# An antibody Fv against a DUF951 domain

The antibody covers a surface of short strands and loops on a DUF951 domain-containing protein from a Chloroflexota bacterium. A run of arginines lies there between a hydrophobic patch and cysteine-bearing loops.

Target: MPHESRKDRRRDLPKDRPKDREVVPFEVGDTVVLRKPHPCGSSEWKVYRIGADIGLLCSGCRRRVMLERPIVQRRMKSRTPVKS

Starting Fv: VH: EVQLQESGPSLVKPSQTLSLTCSVTGDSISRNLWSWIRKFPGNKLEYMGYILTKGVTGYHPSLKSRISITRDTSKNQYYLQLNSVTTEDTATYYCAREEEDYWGQGTSVTVSS VL: DIVLTQSPATLSVTPGDSVSLSCRASQSVLNRLHWYQQKSHESPRLLIKYASTRESGIPSRFSGSGSGTDFTLSINSVETEDFGMYFCQQDHKFPPTFGGGTKLEIK

Residues are numbered sequentially along each chain. All structures and outcomes here come from prediction, and no binding has been measured.

## Around the target's arginines

The first variant is heavy-chain L33→P / light-chain F94→L. Both original residues rest against target R62, and F94 also touches C61 and shares a backbone hydrogen bond with G60. Set against the starting design, its predicted binding is inferior. No reliable pose emerges, though proline may distort CDR-H1.

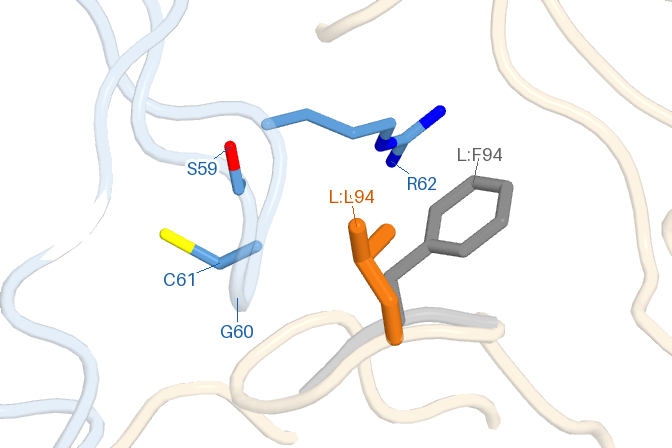
Light-chain F94→L, overlaid on the earlier pose near target G60, C61 and R62, with the old side chain gray, the new one orange and target residues blue. Dashes in these pictures mark polar contacts in a single prediction; some don't hold up in repeat predictions, and the text doesn't count them.

Light-chain R32→Q / F94→Y replaces an arginine lying against target R63 and adds a hydroxyl to the ring beside R62. The result is a predicted affinity loss. Removing a like charge might seem helpful, but the pose is too uncertain to judge either mutation.

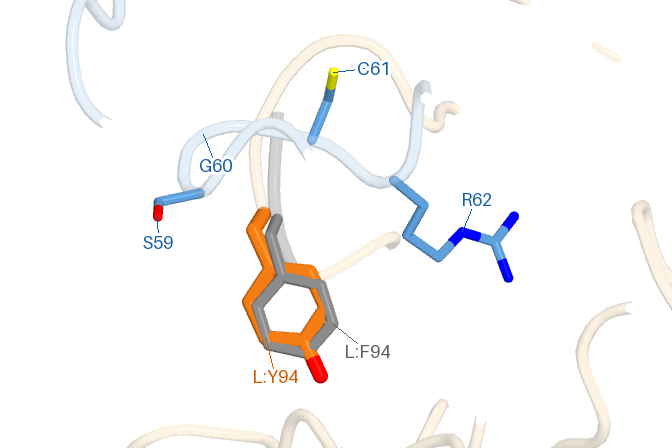
Light-chain F94→Y, overlaid on the earlier pose near target G60, C61 and R62.

Heavy-chain V56→L / light-chain P96→A alters residues touching target K46 and Y48, and target R62, respectively. Modelled binding trails the running best. The placement is unreliable; losing proline may loosen CDR-L3.

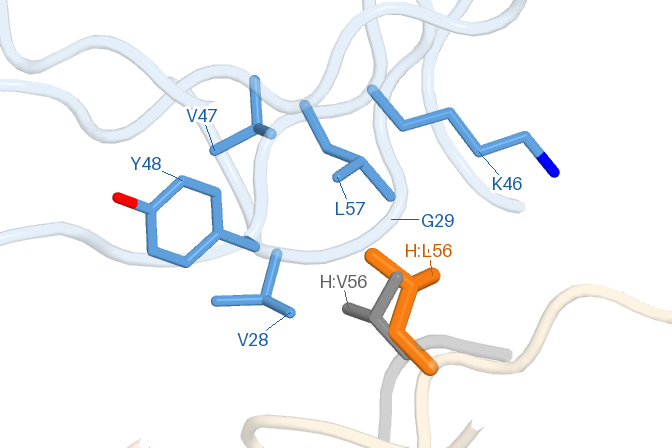
Heavy-chain V56→L near target K46, Y48 and L57.

Heavy-chain L33→A / E98→R with light-chain R32→G / D91→A removes packing on target R62 and R63, plus the salt bridges from E98 to R64 and D91 to R62. Prediction places it below the running best. No dependable pose results, plausibly because this basic surface loses acidic partners and meets another positive charge.

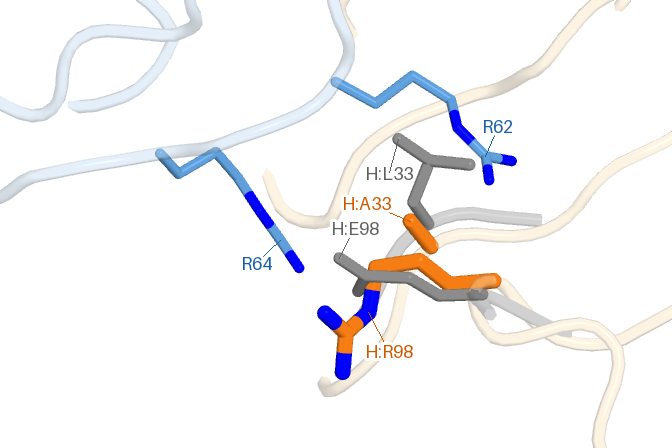
Heavy-chain E98→R / L33→A, overlaid on the earlier pose near target R62 and R64.

## CDR-H2 and the hydrophobic patch

Heavy-chain G55→F / T57→K changes a glycine with no stable contact and a threonine that makes a backbone hydrogen bond to target K46. Its predicted binding is far superior, and it becomes the running best. F55 reaches target V82 and heavy-chain T53 gains V28, while the bond to K46 and light-chain R32's packing on R63 disappear. Burying more hydrophobic surface probably helps, although neither mutation is tested alone.

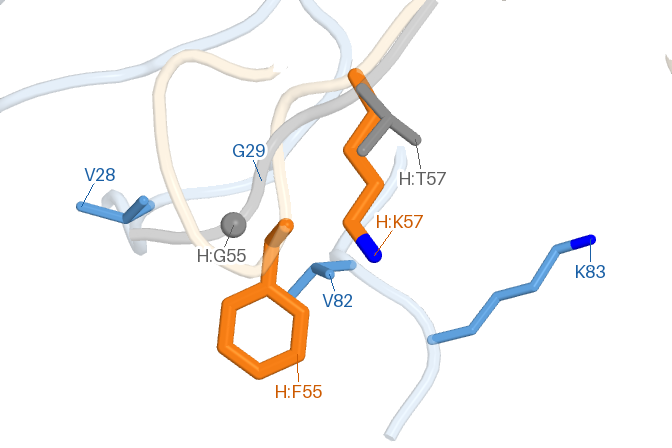
Heavy-chain G55→F / T57→K near target V28 and V82, with the old binder overlaid on the new pose.

Next comes heavy-chain K54→S / V56→L / E98→D with light-chain H92→F. K54 now has no stable contact; V56 touches target K46, Y48 and L57, E98 pairs with R64, and H92 touches C40. Predicted affinity falls. D98 keeps the salt bridge and F92 adds P39, but L56 loses L57, and heavy-chain T53 and F55 leave the target's valines. The longer leucine may displace CDR-H2.

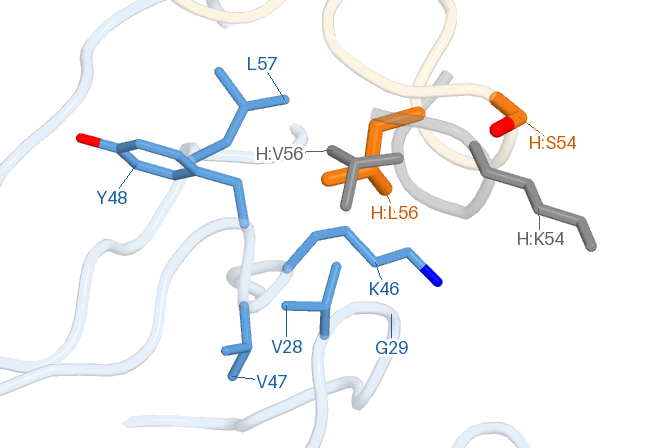
Heavy-chain V56→L / K54→S near target V28, K46, Y48 and L57.

## The heavy-chain loops facing R64

Heavy-chain E98→D / D101→E shortens the partner of target R64 and lengthens an acid with no lasting contact. Modelled binding resembles that of the running best, which stays. D98 still pairs with R64, so either length appears to serve.

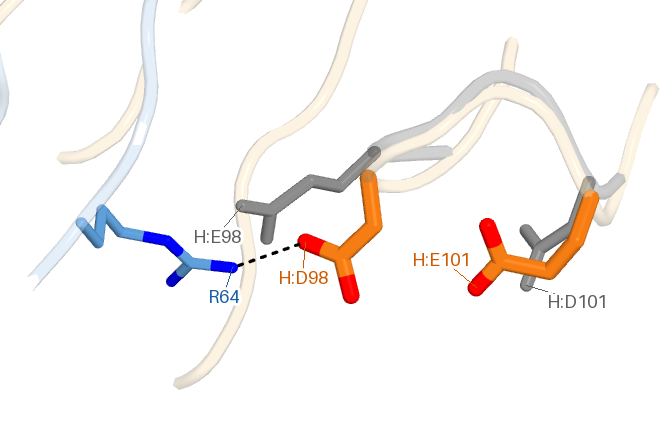
Heavy-chain E98→D / D101→E near target R64.

The same pair returns in heavy-chain N32→H / E98→D / D101→E with light-chain A51→L. N32 grazes target R64, and A51 has no stable contact. Prediction places this variant above the running best, and all four mutations carry forward. H32 still only grazes R64 and L51 stays clear, but heavy-chain E99 gains a salt bridge to R64. Since the acid swaps alone were neutral, H32 or L51 may help position CDR-H3 indirectly.

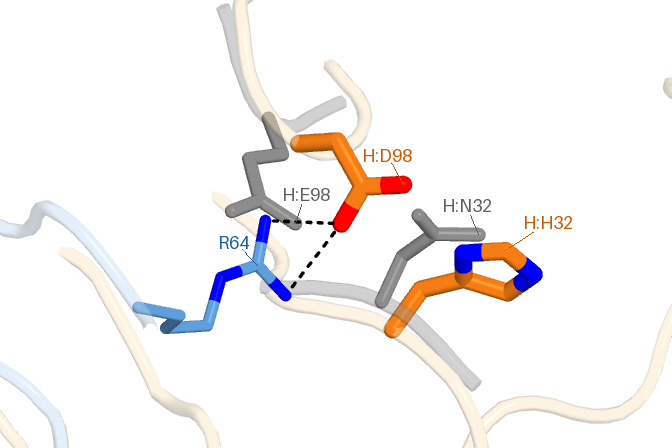
Heavy-chain E98→D / N32→H near target R64.

Heavy-chain R31→K / F55→R / D98→M / E101→D replaces the ring on target V82, an acid on R64, and two residues without lasting contacts. Its predicted binding is far inferior, with no trustworthy pose. Putting charge on the hydrophobic patch while removing it opposite R64 probably mismatches both regions.

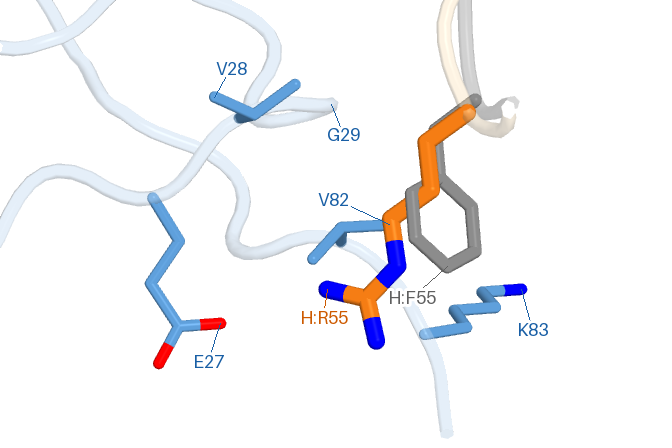
Heavy-chain F55→R near target V28, V82 and K83.

## The pocket for R62

Heavy-chain E100→D / light-chain D91→F changes both acids paired with target R62. A large affinity loss is predicted. D100 pairs with target R49 instead, F91 finds no stable partner, and heavy-chain Y47 and L52 lose R62 and L57, respectively. The binder seems to shift once this anchor is disrupted.

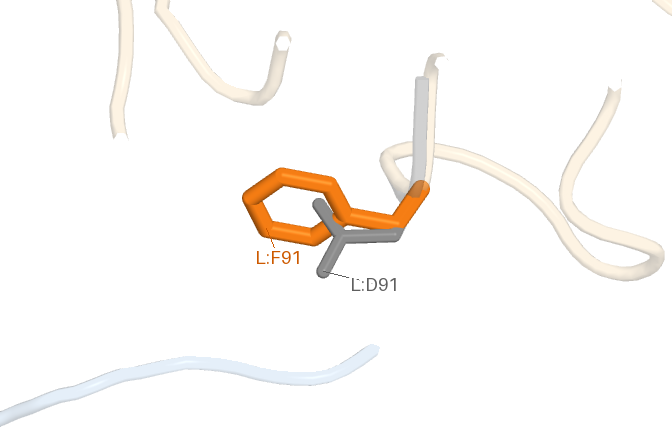
Light-chain D91→F, with the old binder overlaid on the new pose and no target residue close enough to draw.

Heavy-chain L33→E / E100→F changes a leucine now only brushing target L57, R62 and R64, and an acid bridging to R62. Modelled binding trails the running best by far. E33 forms its own bridge to R62, but F100 scarcely reaches it, and heavy-chain E99 loses R64. The acid's position apparently matters as well as its charge.

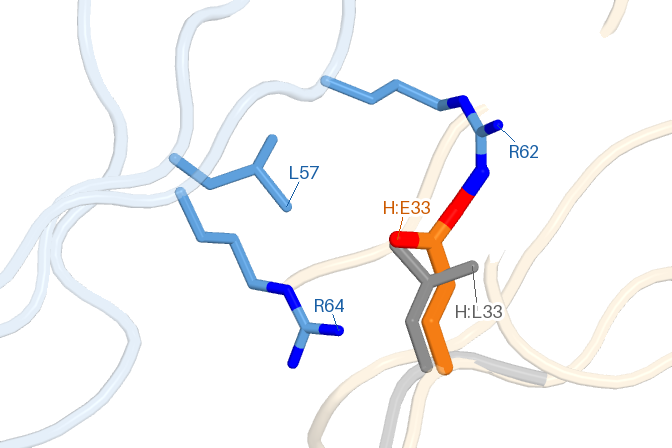
Heavy-chain L33→E near target L57, R62 and R64.

Heavy-chain Y50→V / light-chain K93→R affects a ring lying on target L57 and R62 and a lysine against C40. Prediction puts it far below the running best, without a credible pose. Valine is probably too short to replace the ring, while the lysine swap is conservative.

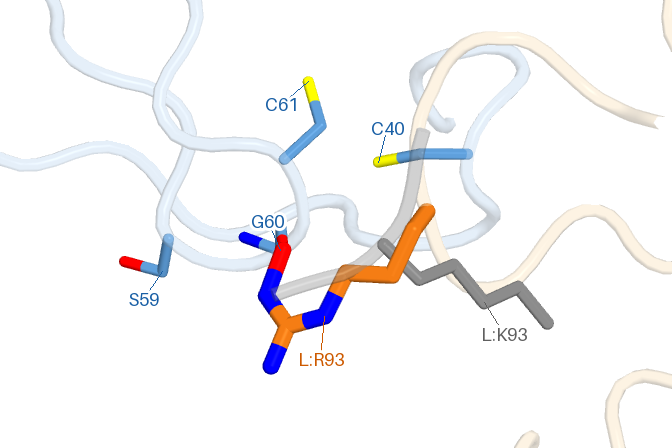
Light-chain K93→R near target C40, G60 and C61.

Heavy-chain H32→Q / F55→N with light-chain H92→F / F94→W changes residues at target R64, V82, C40 and G60/R62, respectively. Its predicted binding is far inferior. N55 still touches V82, F92 adds P39 and W94 preserves its contacts. However, Q32 leaves R64, and heavy-chain T53, V56 and E99 lose Y48, L57 and R64. These scattered losses suggest poorer seating, with no single mutation clearly responsible.

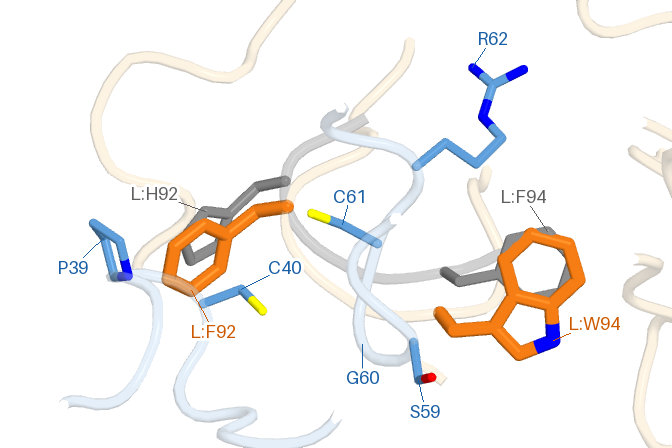
Light-chain F94→W / H92→F near target P39, C40, G60 and R62.

Heavy-chain Y50→M / light-chain F94→L removes two rings flanking target R62; Y50 also covers L57. Predicted affinity drops sharply. L94 keeps the backbone bond to G60 and packs on G60, C61 and R62, and heavy-chain D98 gains a backbone hydrogen bond to R62. M50, though, loses R62 and only skims L57. As with valine, the missing tyrosine ring is the likelier cause.

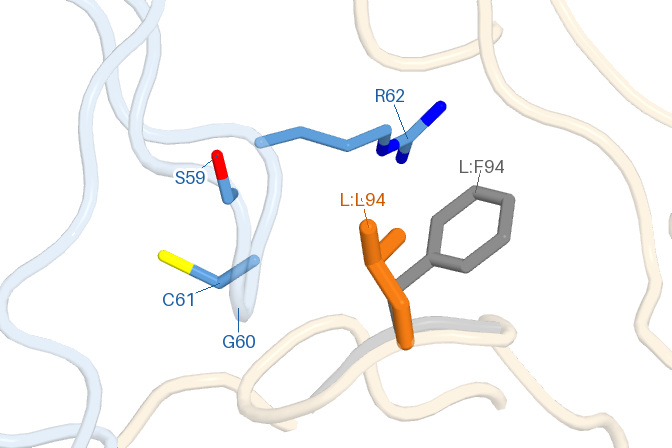
Light-chain F94→L near target G60, C61 and R62.

## The rim and the pocket wall

Heavy-chain F55→V / light-chain R32→Y changes the ring on target V82 and the positive charge near R63. Modelled binding resembles that of the running best, so neither mutation is kept. V55 touches V28 instead, Y32 rests on R63, and light-chain D91 gains a salt bridge to R63, while heavy-chain V56 loses L57. Gains and losses may cancel.

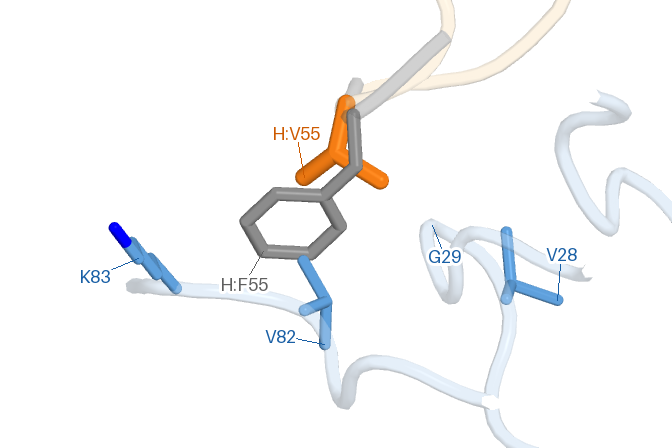
Heavy-chain F55→V near target V28 and V82.

Heavy-chain K54→E / light-chain Y50→S changes two residues with no lasting target contact. Prediction places it above the running best, and it takes over. Neither new residue makes a stable contact, so contacts do not explain the gain. Long-range attraction between glutamate and the basic target is one possibility.

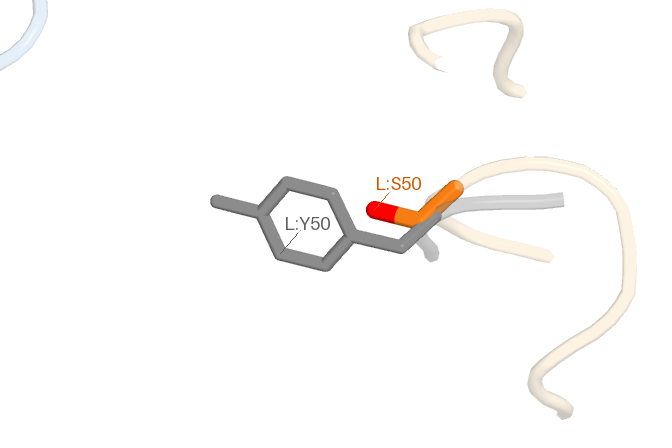
Light-chain Y50→S, with no target residue close enough to draw.

Light-chain L30→M / K93→R changes residues grazing target P39 and packing on C40, respectively. Its predicted binding is indistinguishable from the running best, which stays. M30 sits more firmly on P39 and R93 keeps C40. This tolerance further implicates heavy-chain Y50→V in the earlier loss with K93→R.

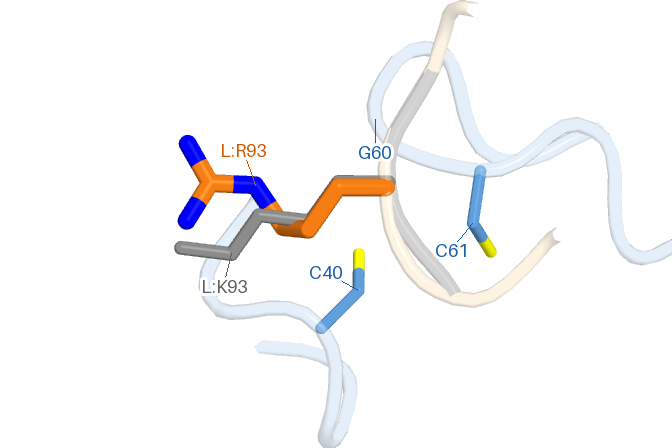
Light-chain K93→R near target C40, G60 and C61.

Heavy-chain L33→W / light-chain D91→N enlarges the leucine brushing target L57, R62 and R64 and neutralizes an acid paired with R62. A large affinity loss is predicted. W33 packs on L57 and R62, but N91 forms no salt bridge, heavy-chain L52 and E99 lose R64, and V56 loses L57. Lost charge and added crowding may both contribute.

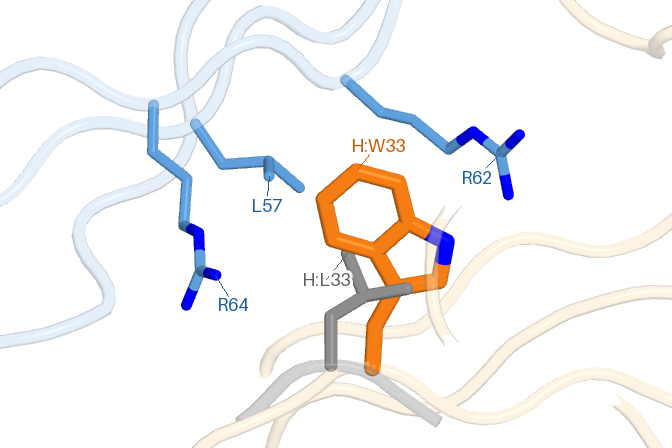
Heavy-chain L33→W near target L57, R62 and R64.

## What this surface wants

The best design carries heavy-chain N32→H / K54→E / G55→F / T57→K / E98→D / D101→E and light-chain Y50→S / A51→L. Its predicted binding far surpasses the start's, and its interface is confidently modelled.

Final Fv: VH: EVQLQESGPSLVKPSQTLSLTCSVTGDSISRHLWSWIRKFPGNKLEYMGYILTEFVKGYHPSLKSRISITRDTSKNQYYLQLNSVTTEDTATYYCARDEEEYWGQGTSVTVSS VL: DIVLTQSPATLSVTPGDSVSLSCRASQSVLNRLHWYQQKSHESPRLLIKSLSTRESGIPSRFSGSGSGTDFTLSINSVETEDFGMYFCQQDHKFPPTFGGGTKLEIK

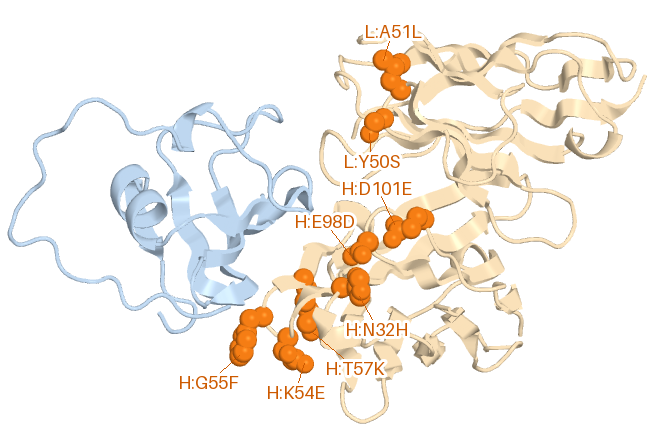
The final complex, with the target pale blue, the binder pale orange and side chains that differ from the start as orange spheres.

The predictions favor enclosing target R62 with acids at heavy-chain E100 and light-chain D91, and with rings at heavy-chain Y47 and Y50 and light-chain F94. Target R64 suits further acids: aspartate or glutamate at heavy-chain 98, joined by E99. The patch of target V28, Y48, L57 and V82 favors largely nonpolar packing from heavy-chain L52, T53, F55 and V56. Light-chain H92 and K93 cover target C40, and arginine also serves at 93.

Although the mutations came in combinations, the predictions argue against removing or relocating the acids around target R62, replacing the heavy-chain Y50 ring, enlarging heavy-chain V56, or putting polar side chains at heavy-chain 55. Every variant that changes heavy-chain L33 also fares worse. A new contact is no guarantee of better predicted affinity when established contacts slip elsewhere.